The starting design was a 125-residue nanobody set against the peptidase C51 domain of the probable autolysin SsaALP from Staphylococcus aureus. Its structures and binding outcomes, like those of every variant, were computed rather than measured.

Target sequence: TPTATTGSNGNASSFNHQNLYTAGQCTWYVFDRRAQAGSPISTYWSDAKYWAGNAANDGYQVNNTPSVGSIMQSTPGPYGHVAYVERVNGDGSILISEMNYTYGPYNMNYRTIPASEVSSYAFIH

Starting nanobody: QVQLQESGGGLVQAGGSLRLSCAASGRTDGIVATGWYRQAPGKEREFVATIFWFGLIYYADSVKGRFTISRDNAKNTVYLQMNSLKPEDTAVYYCAAMVLEEDEETETGETIEYWGQGTQVTVSS

The predicted pose of the binder on its target:
Amino acid sequence: TPTATTGSNGNASSFNHQNLYTAGQCTWYVFDRRAQAGSPISTYWSDAKYWAGNAANDGYQVNNTPSVGSIMQSTPGPYGHVAYVERVNGDGSILISEMNYTYGPYNMNYRTIPASEVSSYAFIH
Amino acid sequence: QVQLQESGGGLVQAGGSLRLSCAASGRTDGIVATGWYRQAPGKEREFVATIFWFGLIYYADSVKGRFTISRDNAKNTVYLQMNSLKPEDTAVYYCAAMVLEEDEETETGETIEYWGQGTQVTVSS
């Protein structure tokens, strides 16, 4: 007998859904990385700068505290940027993975965010 | 340090197939992505395909459905199976590995890019 139901966190179902973000962009990568990790998100959150607000409207927890698997959102430039939190270090710094930041479209990189900067970003859980 | 060696290039008739191999040696446990790029004479290097350690795979639109990237972890080798080849596929094909390298004292990590020497693929009509 099933003892649990899927909690609502927007698109938390076990179904795959098509990635409609622009191929090779940060949003496209993070959508796929979340799906691969078992924590899917909406394909309809638009430009990266809107993700924290749209995630909150879809019932995702959004705050300034990172966790492994959360999405770091920043708002530089006209479109913003999103990255996936791969690790939270003991000193409060975090290791993120991202696309189209250092090496252009389709190219991922890892980057360490210093603890002093972490609280300035939004994290979507 | 990571060293990459491509092999499998050559001359093939249009419609034919080739399989490229990218063998990695050295400190390969930090490789987080391996990709294929190509450069035709007089053109800039362009993305072809990439495979991430956690299983995501991306292709350039121009090769989708014809090329398949795969990985054999036991051999530290990434393959590019190229089918239905066209004269437009003629180029030097390079593999590149994205390696997470961490500073042991600070626990900071960055992605470092390593490239092979390239292998020529020529598709005759």

Numbering is sequential along each chain and follows no antibody scheme. CDR2 covered the target's helix: binder F52, F54, L56 and Y58 lay along target W28, Y29, D32, R33 and Q36. CDR3 followed the strands, with binder L100 against target L95 and Y110, binder E102 salt-bridged to target R87, and binder G109 paired backbone to backbone with target T112. In CDR1, V32 rested on target M108 and Y110, while framework residues Y37 and F47 met the target loop at N107 and Y106.

The first candidate, G30S+E107G, was expected to weaken the complex. Binder position 30 had no lasting contact with either side chain. Glycine at 107 gave up a backbone hydrogen bond to target R87, and neighbouring binder T108 came off target T112. Extra flexibility may have loosened CDR3, and the starting design remained the incumbent.

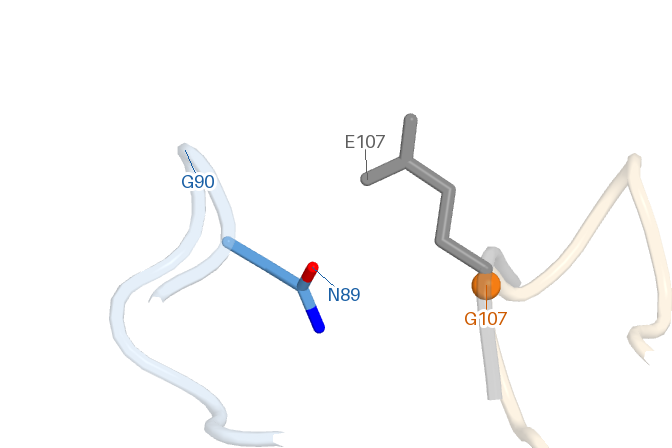
Binder E107G near target N89 and G90, with the old side chain in gray, the new residue in orange and the target's residues in blue. Dashes in these pictures mark polar contacts in a single prediction; the discussion ignores those that don't recur across predictions.

If F54Y+E107G were made, binding would probably be compromised. The added hydroxyl at binder 54 hydrogen-bonded to target Y29, but G107 again lost the bond to target R87, and binder G109 lost its backbone pairing with target T112. The shared glycine was the natural suspect, though it was never tested alone.

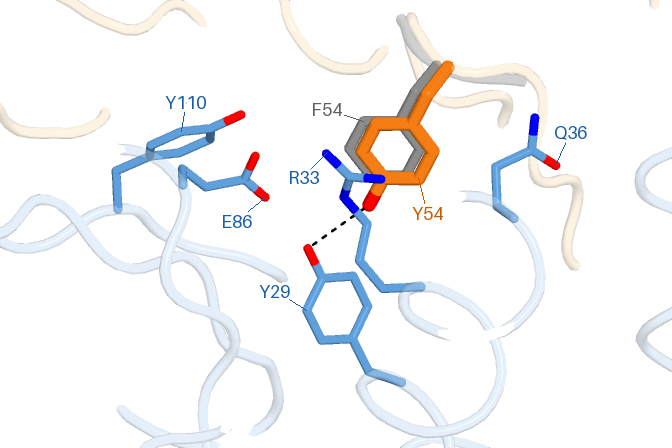
Binder F54Y beside target Y29, R33 and Q36.

Per the model, V32A+Y58A probably boosted affinity. Binder A32 still reached target M108 and Y110. Binder Y58 had lain against target W28, D32 and M99 and hydrogen-bonded to D32, whereas alanine sat against W28 and Y106. Binder W53 traded its hydrogen bond to target Y110 for contact with R33, and binder L56 and M98 gained target W28 and M108, respectively. Smaller side chains may have let the surfaces settle closer, although the backbone pairing at binder G109 was lost. Both mutations were carried forward.

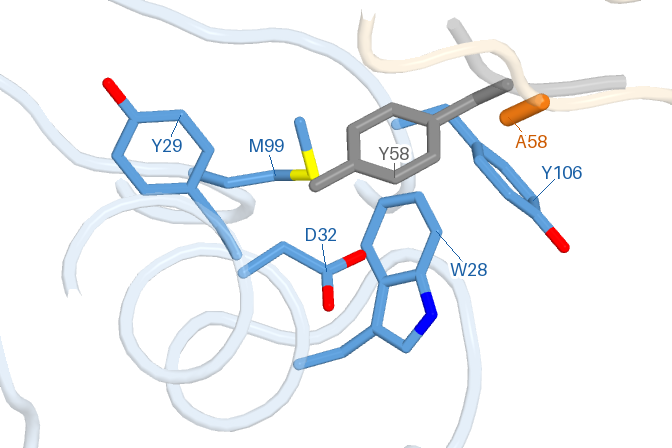
Binder Y58A among target W28, Y29, D32, M99 and Y106.

A32V+M98F was expected to give a weaker complex than the new incumbent. Valine at binder 32 touched the same target residues as alanine, while F98 lost methionine's contact with target M108 and found no stable replacement. Binder W53 switched back from target R33 to Y110, suggesting that the earlier resettling had been partly undone.

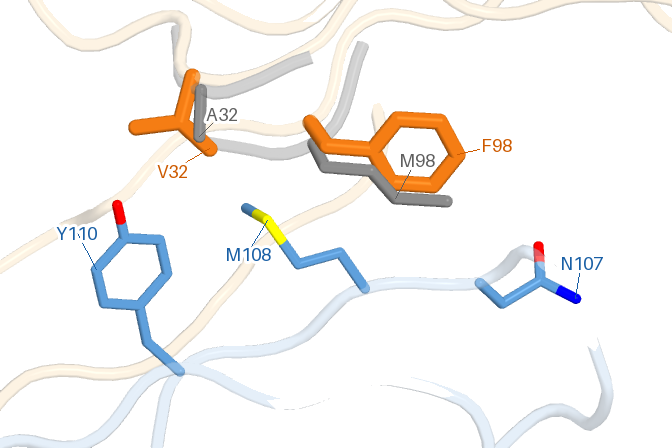
Binder A32V and M98F near target N107, M108 and Y110.

Had A33W+A58M been made, predicted binding would have been severely compromised. Binder A33 had only grazed target M108, and A58 had fitted against target W28 and Y106. The candidate could not be placed reliably, so there were no new contacts to interpret. Crowding by either larger side chain was plausible but unproven.

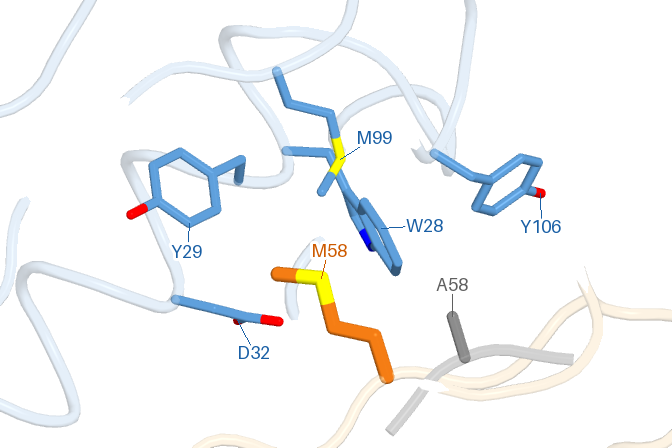
Binder A58M with target W28, Y29, D32, M99 and Y106.

By the model's estimate, M98F+E113M raised affinity. This time binder F98 lay against target Y103, N107 and M108, and M113 settled onto target Y103, which glutamate had scarcely reached. Replacing a charge with a flexible nonpolar chain plausibly gave that tyrosine ring a better partner. Phenylalanine had found no such seat alongside A32V, so its value seemed to depend on its surroundings. This candidate became the incumbent.

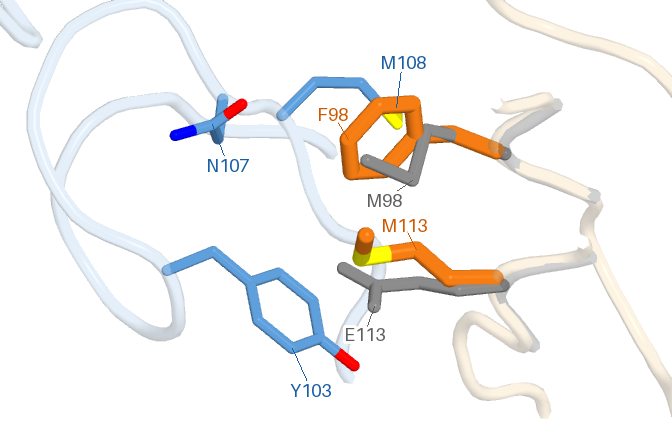
Binder M98F and E113M with target Y103, N107 and M108.

F52L+E110Y was expected to strengthen the complex. Binder L52 retained phenylalanine's partners, target Y29, M99 and M108, and binder position 110 only brushed the target's own Y110 before and after. The contacts did not explain the gain, although leucine may have fitted that hydrophobic patch more comfortably. Both mutations joined the incumbent.

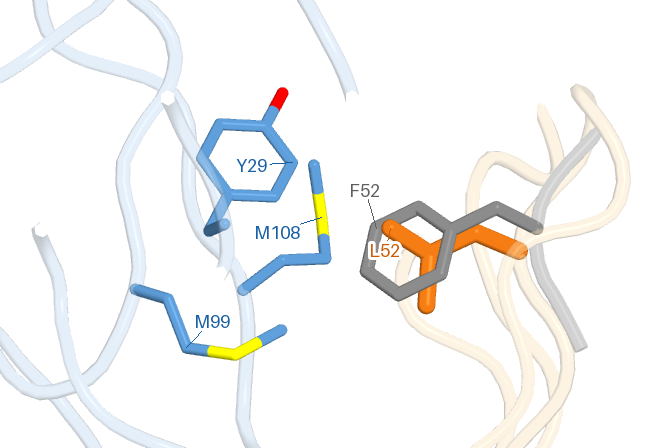
Binder F52L against target Y29, M99 and M108.

With F98V+M113W, predicted binding was essentially untouched. Binder V98 let go of target Y103 and N107 and merely skimmed M108, while W113 covered both Y103 and N107. The large indole seemed to compensate for the smaller valine, as though either position could cover this loop. The incumbent stayed.

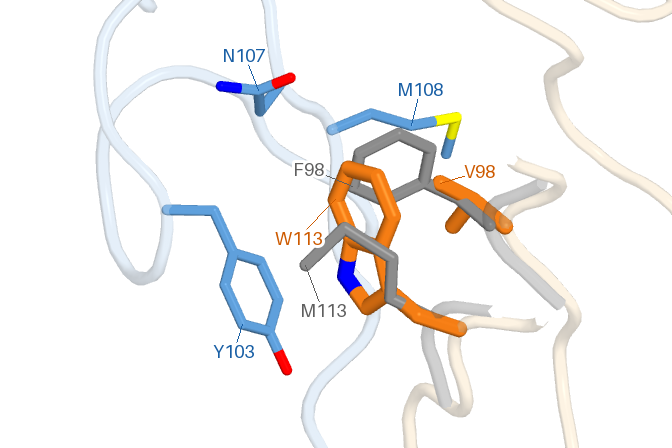
Binder F98V and M113W beside target Y103, N107 and M108.

Per the model, L52F+T108E probably lowered affinity. Phenylalanine at binder 52 kept the same partners, and E108 lay more fully on target T112 than threonine had. However, binder F98 lost target Y103, and binder E107 lost a backbone hydrogen bond to target N89. The result fitted a preference for leucine at 52 without isolating it.

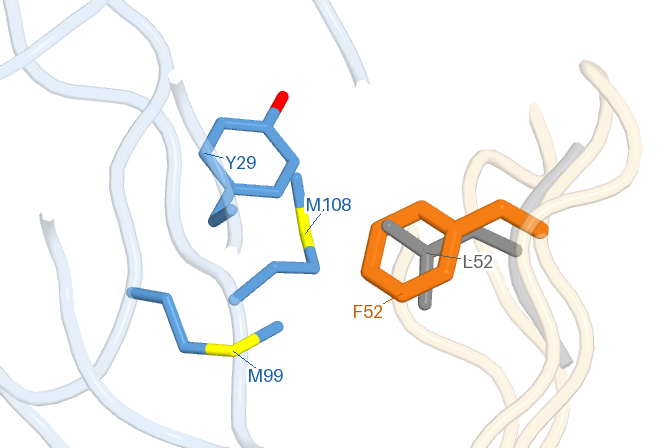
Binder L52F against target Y29, M99 and M108.

A33L+G109L was expected to weaken the complex greatly. Both leucines found partners, binder L33 at target M108 and binder L109 at target R87 and L95. Yet position 109 lost its backbone pairing with target T112, despite retaining a hydrogen bond to that residue. Binder L100 also left target L95, and target R87 lost both its salt bridge to binder E102 and its bond to the binder E107 backbone. L109 appeared to displace useful interactions, though L33 may have shared the blame.

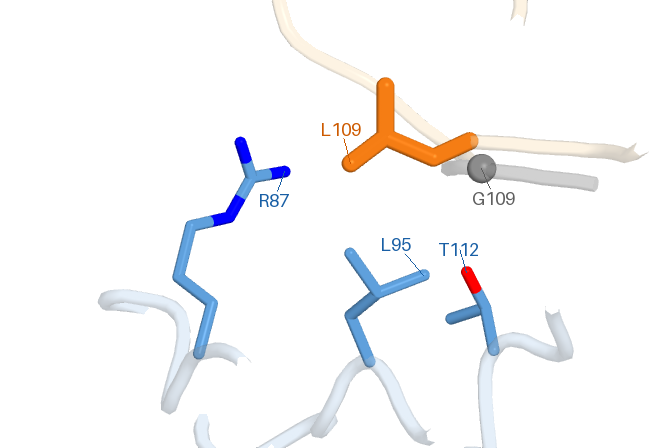
Binder G109L among target R87, L95 and T112.

If L56M+F98N were made, binding would be expected to stay about the same. Binder M56 added target Y29 to leucine's contacts with W28 and D32. Binder N98 left target Y103 and N107 to lie against M108 and hydrogen-bond to its backbone. Binder L52 and L100 lost target M99 and L95, respectively, so gains and losses may have cancelled. Neither mutation was kept.

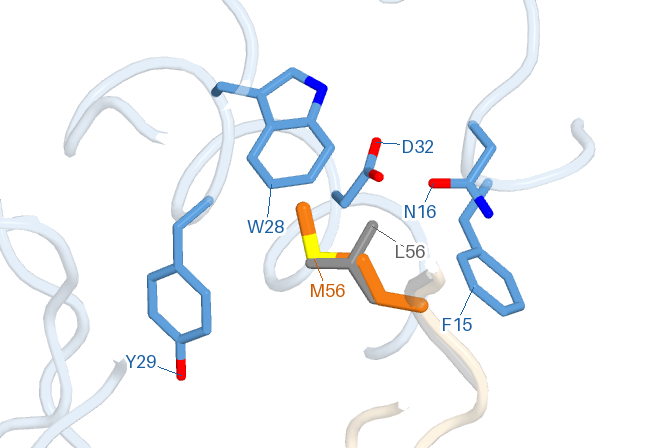
Binder L56M near target F15, W28, Y29 and D32.

In the model, A58Y+F98R sharply lowered affinity. Binder Y58 recovered target M99 and the hydrogen bond to D32 but gave up Y106, while binder R98 hydrogen-bonded to target N107 and left Y103. Meanwhile binder L52 lost target M99 and M108, and binder W53 lost target R33. The new polar bonds apparently could not repay the disturbed packing, and placing a charge against target M108 may have added to the cost.

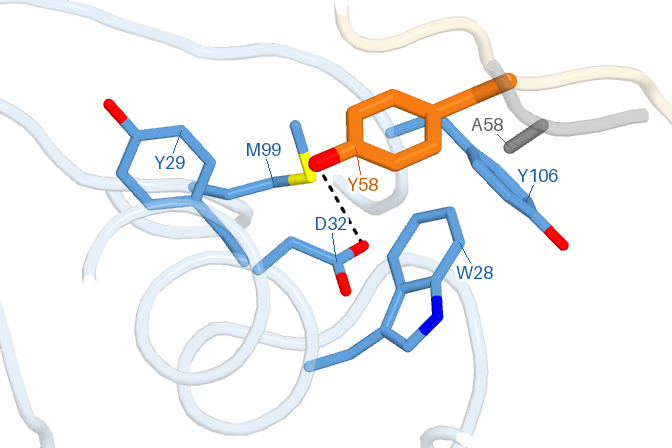
Binder A58Y among target W28, Y29, D32, M99 and Y106.

Y110L+T111L was expected to leave the complex much weaker. Binder position 110 went from a glancing contact to no persistent one. Binder T111 had hydrogen-bonded through its hydroxyl to the target Y110 backbone, and through its own backbone to target Y103. Leucine lay against target Y103, N109 and Y110 but made neither bond, suggesting that nonpolar bulk was a poor substitute at this strand.

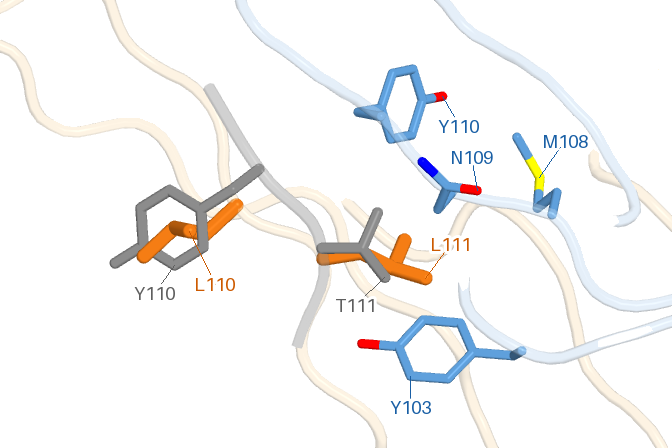
Binder T111L and Y110L beside target Y103, M108, N109 and Y110.

Were F54Y+E107W made, predicted binding would hardly change. Binder Y54 kept its helix contacts and added a hydrogen bond to target D32. Binder W107 spread over target N89, G90 and D91, keeping the backbone bond to N89 but losing the one to R87. The added contacts brought no evident net benefit, and the incumbent stood.

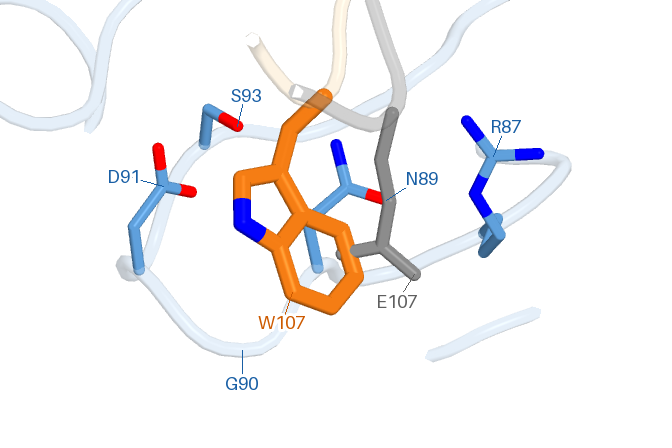
Binder E107W near target R87, N89, G90 and D91.

The best design overall carried V32A+F52L+Y58A+M98F+E110Y+E113M. It was predicted to bind far better than the start, with a confidently modelled interface.

Final nanobody: QVQLQESGGGLVQAGGSLRLSCAASGRTDGIAATGWYRQAPGKEREFVATILWFGLIAYADSVKGRFTISRDNAKNTVYLQMNSLKPEDTAVYYCAAFVLEEDEETETGYTIMYWGQGTQVTVSS

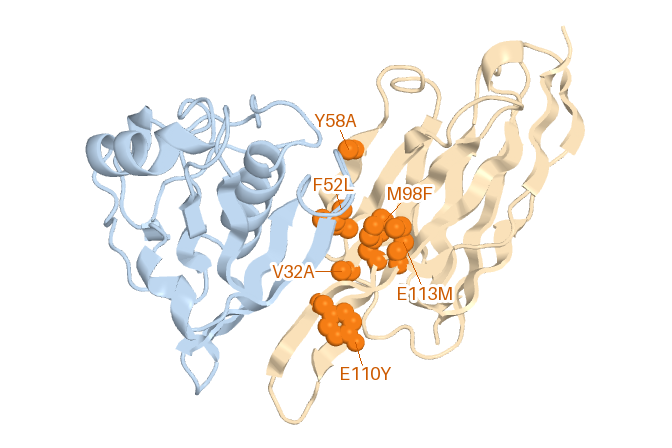
The whole final complex, with the target pale blue, the binder pale orange and the side chains that differ from the start as orange spheres.

Against this target, the predictions favor compact hydrophobic packing around the helix and target M108. Binder L52, F54 and L56 carried that surface, with W53 against target R33 and small alanines at binder 32, 33 and 58. Target Y103 suited nonpolar cover from binder F98 and M113, although other combinations did about as well, and binder Y37 and F47 held the adjoining target N107 and Y106.

Along the strands, the predictions favor preserving polar interactions: glycine at binder 109 for pairing with target T112, threonine at 111 for the target Y110 backbone, and glutamate at 102 for target R87, alongside the packing of binder L100. Because mutations came in pairs, individual preferences remain inferences. With that caution, the predictions argue against bulk at binder 33, 58 or 109, glycine at 107, arginine at 98 and leucine at 111.